# Mutating a nanobody against TsaE

The target is the tRNA threonylcarbamoyladenosine biosynthesis protein TsaE from Hahellaceae.

Target sequence: MKVIIDTISALDQFAAVCAAKLQLVMNQTGLVTVYLKGDLGSGKTTFSQHLLKHFGFAGNVKSPTYTLVETYELDTLSVNHFDLYRLDDPEELEYMGIRDYFVVPDQEPAQGLRRALLNVVEWPERGQEVLPSPDISLCFSFDGHRRTVTLDEAADTLTQDIAQTLQENTDVAIQ

Starting nanobody, numbered sequentially along the chain: EVQLVESGGGLVQAGGSLRLSCVASGITIRNYPMAWYRQPPGNERDWVATINGSNKVYADSVKGRFTVSRDNAKNTLYLQMNSLEPEDTATYYCWDLTNVIWGQGTLVTVSS

Co-folded model of the target and the binder:
Amino acid sequence: MKVIIDTISALDQFAAVCAAKLQLVMNQTGLVTVYLKGDLGSGKTTFSQHLLKHFGFAGNVKSPTYTLVETYELDTLSVNHFDLYRLDDPEELEYMGIRDYFVVPDQEPAQGLRRALLNVVEWPERGQEVLPSPDISLCFSFDGHRRTVTLDEAADTLTQDIAQTLQENTDVAIQ
Amino acid sequence: EVQLVESGGGLVQAGGSLRLSCVASGITIRNYPMAWYRQPPGNERDWVATINGSNKVYADSVKGRFTVSRDNAKNTLYLQMNSLEPEDTATYYCWDLTNVIWGQGTLVTVSS
Repeated sequence: MKVIIDTISALDQFAAVCAAKLQLVMNQTGLVTVYLKGDLGSGKTTFSQHLLKHFGFAGNVKSPTYTLVETYELDTLSVNHFDLYRLDDPEELEYMGIRDYFVVPDQEPAQGLRRALLNVVEWPERGQEVLPSPDISLCFSFDGHRRTVTLDEAADTLTQDIAQTLQENTDVAIQ
Repeated sequence: EVQLVESGGGLVQAGGSLRLSCVASGITIRNYPMAWYRQPPGNERDWVATINGSNKVYADSVKGRFTVSRDNAKNTLYLQMNSLEPEDTATYYCWDLTNVIWGQGTLVTVSS
């Protein structure tokens, strides 16, 4: 499935639908993982910025290219934003304890609810041997002066729900 | 059936204020991320503000002038618009992000 991103409005509406559908997954499991693939300047960090704003994050989103991960805390959501562009050896992920970032939080009744976890991974192919399977994988590509986003078929139900919602209730074009 | 009905639009002079309302039915908005969008004449719909839980986020063009809020008892989303500018002229829509449903829109015209 290919989503056409020719304007900031299209990117925003796409990110808003993604936020809505990812929230449903987090409500069920407590954890959702999103892979962002594509070359430098293809729109991965800009998409992340729009995605997080629809979860209520008011700050600036910058790719953590040197630190590998940046964490954001919201009321009901914790976000781990990974950028693996500079990862030389996947074992570096083991040394940082990356598997702990993908563990469903323990359910605790004290003081109410645990925060759901959203993991956003840029350049996931650099850690392929270590990273878990994502709930959705987005591949950002250039198409002349516009950009496209291809959704990985591995997330069949979620991908279909996003596609149907985009077609029925947004101005975003799909091929 | 989920339905969103916007109201409160109208003609206002630059520097003026308006409060838009979006009354929801078929959902309880307390548990849903909600947004305001606007469509200037001849243009695409632009994001204005999002409210998710207690978190509020605004487009740079409206920060400090617009405030999104909700009244859960009335199942109503609000947009308080202050220091209005001619560039704020648009049809304003509320959007239920979970069901991805738009309201009918309410027109705001800001004259200079």

Every structure and effect described here is computed, with each outcome judged at a predicted interface and none measured.

## Round 1: V57G

V57G, in the nanobody's CDR2, is expected to reduce affinity sharply. The valine rests against a target loop formed by G56, F57 and A58, whereas glycine only grazes the first two. Removing the side chain probably leaves this patch uncovered, and it may also loosen the CDR2 backbone.

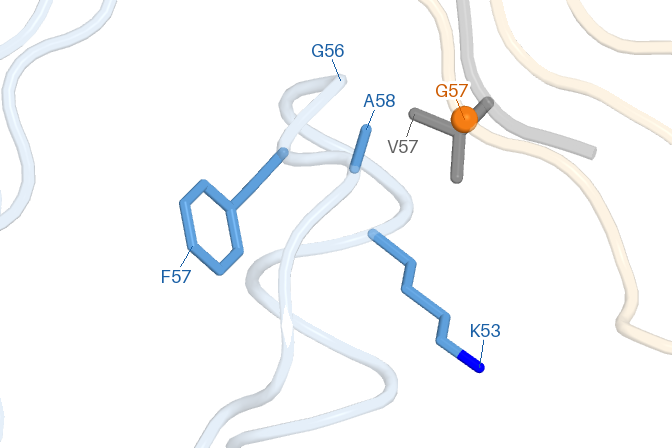
Close-up of V57G, with the old side chain in gray, the new one in orange, and target residues K53, G56, F57 and A58 in blue. Each close-up shows one of several predicted models, with close polar atoms joined by dashes; the text follows the consensus of the predictions, so the two can differ.

## Round 2: L97V

The CDR3 mutation L97V is inferior by the score, so the starting design remains the current lead. Leucine lies against A16 on a target helix, while the shorter valine just brushes A16 and A20. Alanines offer a low, nonpolar surface, and reaching it seems to take leucine's extra length. The nanobody's V57 also loses contact with target F57.

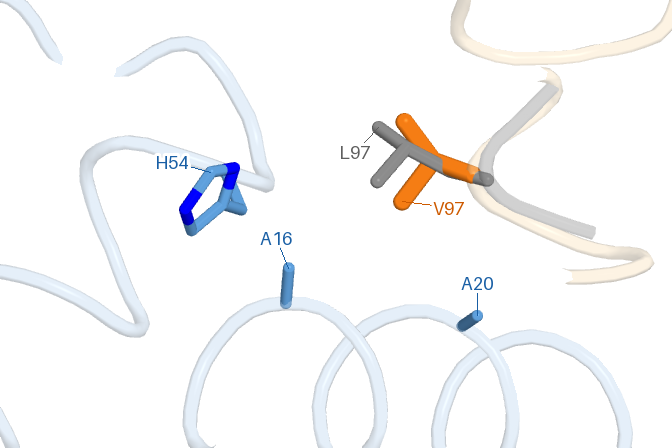
Close-up of L97V beside target residues A16, A20 and H54.

## Round 3: V57E

Back in CDR2, V57E is expected to reduce affinity greatly. The complex cannot be modelled reliably, so there are no new contacts to compare with valine's. A plausible reading is that a long, charged side chain is poorly suited to the close, nonpolar fit against target G56, F57 and A58.

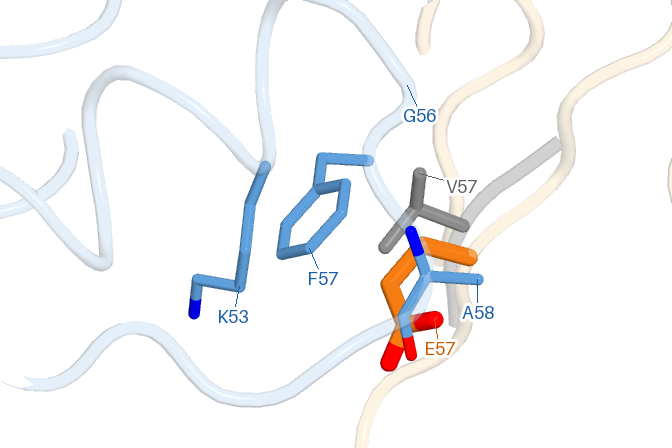
Close-up of V57E with target residues K53, G56, F57 and A58.

## Round 4: V57I

V57I adds a single carbon and is inferior by the score. Isoleucine keeps target A58 and reaches K53, but gives up G56 and F57. Elsewhere, the nanobody's W47 loses target D12 and H54, and its N52 no longer lies against target F55. The extra bulk appears to nudge the neighboring surface out of place. Taken with glycine and glutamate, this suggests that position 57 is sensitive to size as well as chemistry.

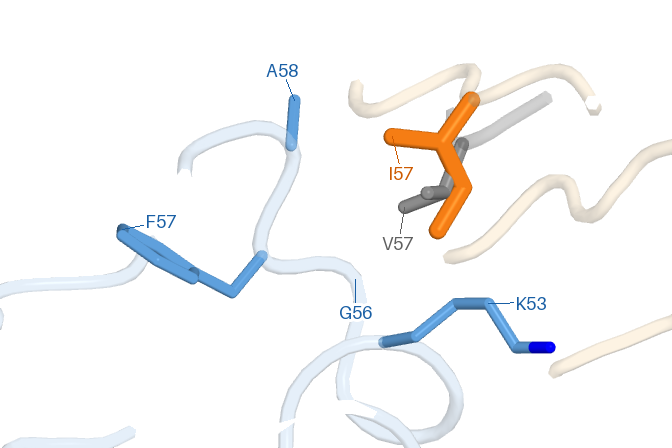
Close-up of V57I with target residues K53, G56, F57 and A58.

## Round 5: N99G

In CDR3, N99G leaves predicted affinity about the same and is not carried forward. The asparagine has no stable partner, and glycine only skims target N169. Around it, the nanobody's T98 and V100 gain contacts with target L24 and V17, and its N55 forms a hydrogen bond to the D75 backbone. However, V100 loses its backbone hydrogen bond to N169, and W47 loses D12. These gains and losses may simply cancel.

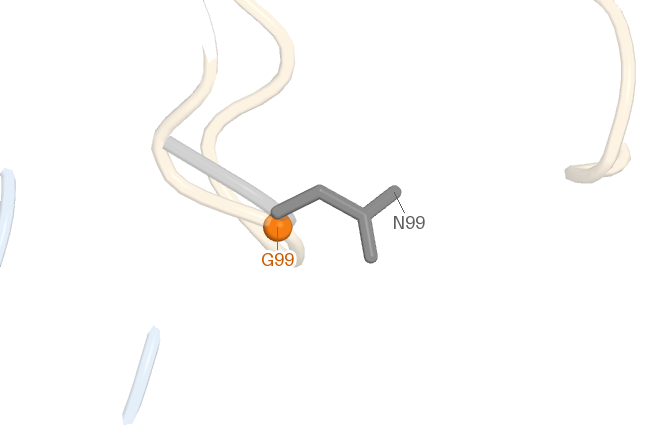
Close-up of N99G, with no target residue near enough to be drawn.

## Round 6: W95Y

Exchanging one aromatic residue for another in CDR3, W95Y is far inferior by the score. Tryptophan spans target Q13, A16 and T170, but with tyrosine the complex has no dependable predicted arrangement. The broad indole presumably covers this surface in a way that a smaller ring with a polar tip cannot.

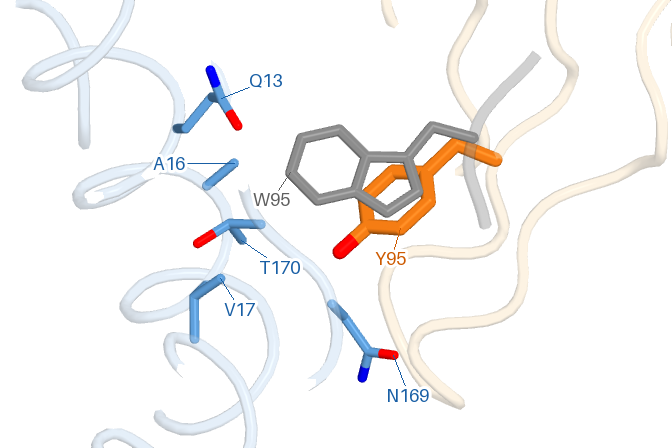
Close-up of W95Y among target residues Q13, A16, V17, N169 and T170.

## Round 7: N31G

N31G, in CDR1, is expected to enhance affinity, and this design becomes the current lead. Neither residue holds a steady contact with the target, and the only other change is that the nanobody's V57 lets go of target F57. The contacts do not explain the gain. Glycine may allow the loop a more comfortable backbone shape, though that is conjecture.

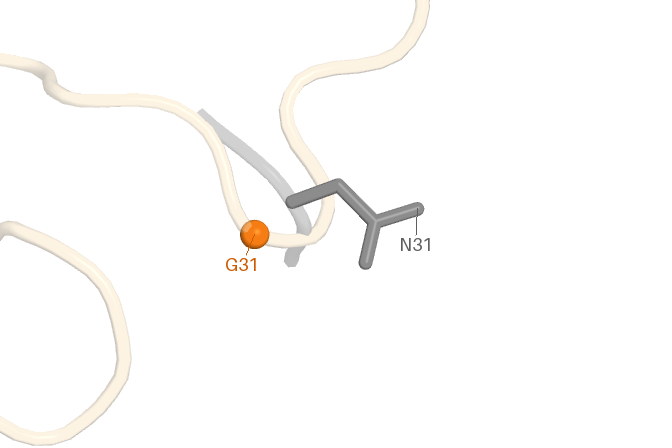
Close-up of N31G, where no target residue is close enough to show.

## Round 8: N99G

N99G, now made alongside G31, is inferior by the score to the current lead. Glycine again makes only glancing contacts, here with target T165 and N169, where asparagine has no steady ones. The nanobody's Y32 gains target L24, and its N52 shifts a hydrogen bond from the backbone of H54 to that of F55. None of this clearly explains the decline, but it shows that a mutation's effect can depend on its background.

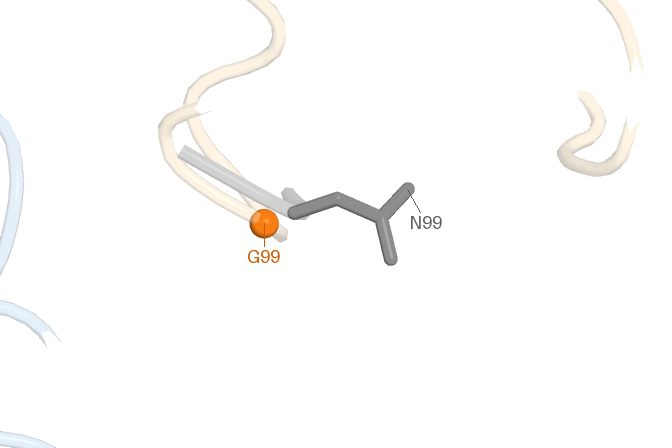
Close-up of N99G, with no target residue within drawing range.

## Round 9: S54L

With S54L in CDR2, predicted affinity is essentially unchanged, and the current lead stands. Serine forms a hydrogen bond to target D75, which leucine can only brush. That bond therefore seems to contribute little, as is common when water can readily replace either partner.

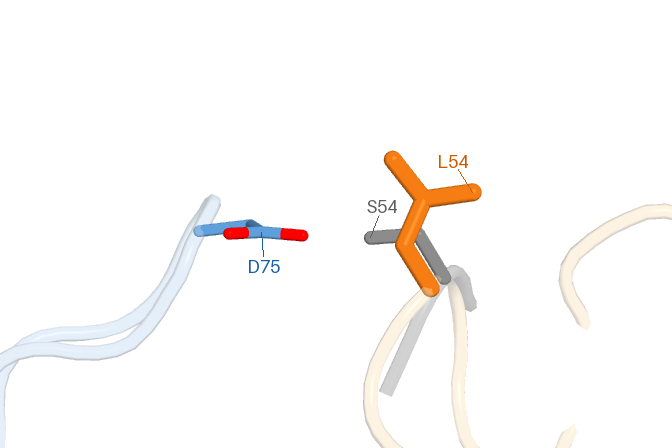
Close-up of S54L next to target D75.

## Round 10: S54N

The polar substitution S54N is also level with the current lead by the score, and serine stays. Asparagine could in principle donate a hydrogen bond to target D75, yet it makes only marginal contact. With polar and nonpolar replacements faring alike, this position looks tolerant.

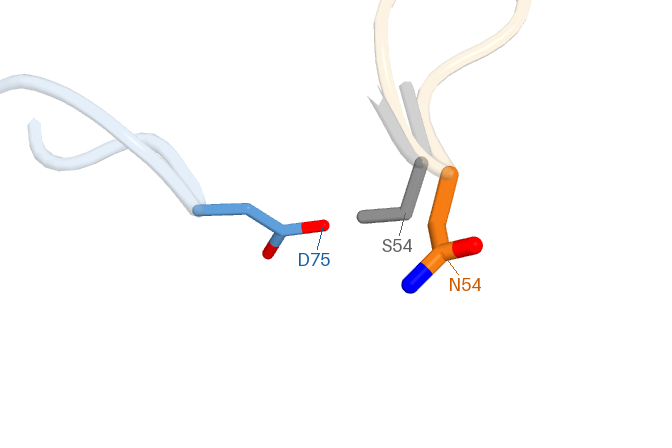
Close-up of S54N next to target D75.

## Round 11: K56T

K56T, in CDR2, is superior by the score and joins N31G in the current lead. Neither lysine nor threonine engages the target steadily, but three contacts appear elsewhere. The nanobody's N52 forms a hydrogen bond to target Q23, its L97 reaches H54, and its T98 settles against L24. The benefit is probably indirect: threonine may adjust the loop, or the loss of a positive charge may help the two surfaces seat together.

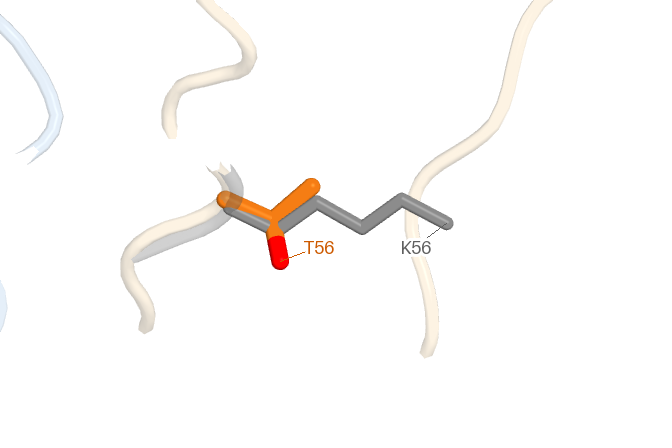
Close-up of K56T, with no target residue near enough to be drawn.

## Round 12: L97T

A large reduction in affinity is expected from L97T in CDR3. Leucine now bridges target A16 and H54, whereas threonine contacts only A20. The nanobody's framework suffers too: Y37 and E44 no longer lie against target D12 and T7, and R45 loses a salt bridge to D171. New hydrogen bonds from CDR2 to target F55 and D75 evidently do not compensate. Like valine, threonine seems too short here, and its hydroxyl probably suits the nonpolar surface even less.

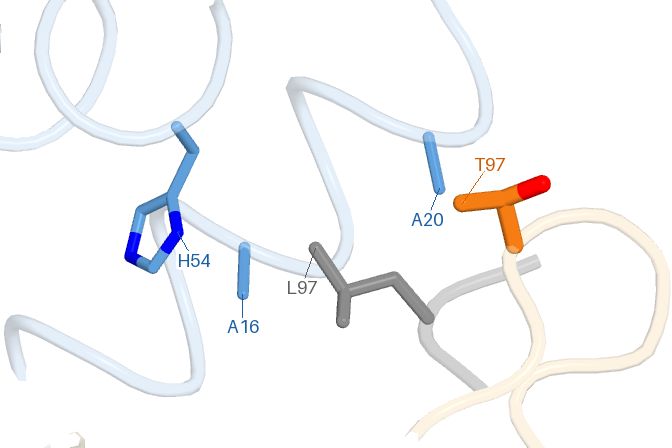
Close-up of L97T beside target residues A16, A20 and H54.

## Round 13: V100A

Trimming CDR3 with V100A is expected to enhance affinity, and the mutation is added to the current lead. Valine contacts target V17, T165 and N169 and makes a backbone hydrogen bond to N169, while alanine only grazes V17 and T165. In exchange, the backbone of the nanobody's G31 forms a hydrogen bond to target Q23, and its Y37 gains Q13. The valine may have been propping the nanobody away from the helix bearing those glutamines, so that less local contact allows a better overall fit.

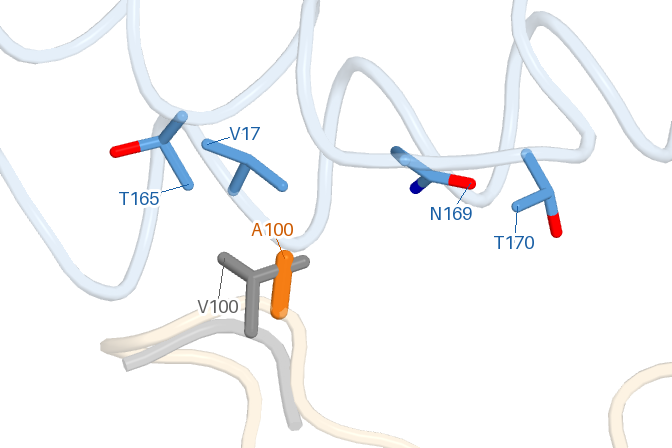
Close-up of V100A with target residues V17, T165, N169 and T170.

## Round 14: L97W

Enlarging the side chain with L97W gives a design that is far inferior by the score. Leucine's contacts with target A16 and H54 give way to a complex too uncertain to interpret. The indole is probably too bulky for the space between them. Since the shorter replacements also lose ground, the site appears to need something close to leucine's size.

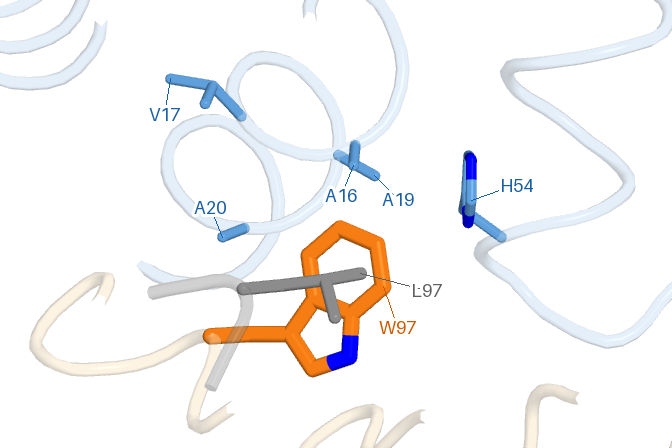
Close-up of L97W among target residues A16, V17, A19, A20 and H54.

## Round 15: N55S

N55S, in CDR2, makes no appreciable difference to predicted affinity and is not retained. Serine preserves asparagine's contact with target G56 and adds a hydrogen bond to D75, while the nanobody's Y37 loses target Q13. As at position 54, bonding to D75 seems to bring little net benefit.

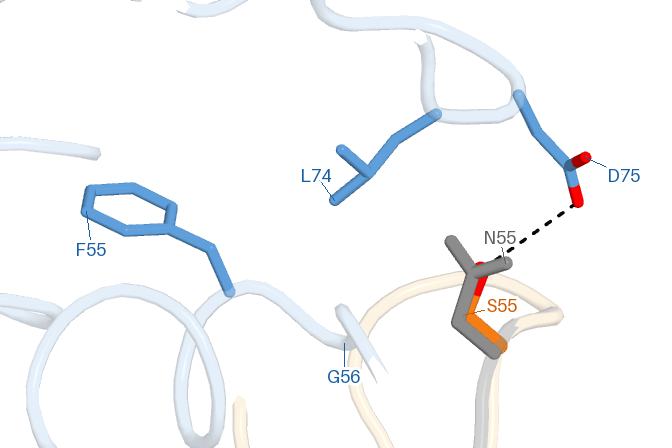
Close-up of N55S with target residues F55, G56, L74 and D75.

## The final design

The best design carries N31G, K56T and V100A. It is far superior to the starting nanobody by the score, and its interface is predicted with confidence.

Final sequence: EVQLVESGGGLVQAGGSLRLSCVASGITIRGYPMAWYRQPPGNERDWVATINGSNTVYADSVKGRFTVSRDNAKNTLYLQMNSLEPEDTATYYCWDLTNAIWGQGTLVTVSS

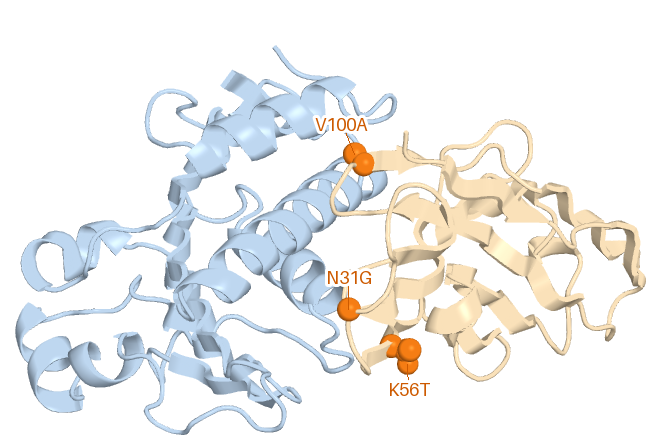
The whole final complex, with the target in pale blue, the nanobody in pale orange, and side chains that differ from the start as orange spheres.

## What TsaE wants from a binder

The predictions favor closely fitted nonpolar side chains at three nanobody positions. W95 lays a broad ring across target Q13, A16 and V17. L97 spans A16 and H54 with a medium-sized aliphatic chain, and V57 fits compactly against K53, G56 and A58. Every replacement tried at these positions is expected to reduce affinity.

Around them, the nanobody's Y37, E44 and R45 make polar contacts with target D12, T7, S9 and D171, while W47, T50 and N52 gather around target H54. These residues are never mutated, so their individual importance is untested.

The predicted gains come from smaller side chains at positions with little direct contact in the final model: glycine at 31, threonine at 56 and alanine at 100. The last two coincide with new contacts to the target helix running from Q13 to L24. Shrinking is no general rule, since glycine at 99 is neutral at best, and hydrogen bonds to target D75 seem to matter little. Above all, the predictions argue against a smaller ring at 95, a shorter, polar or much bulkier residue at 97, and removing, enlarging or charging the side chain at 57.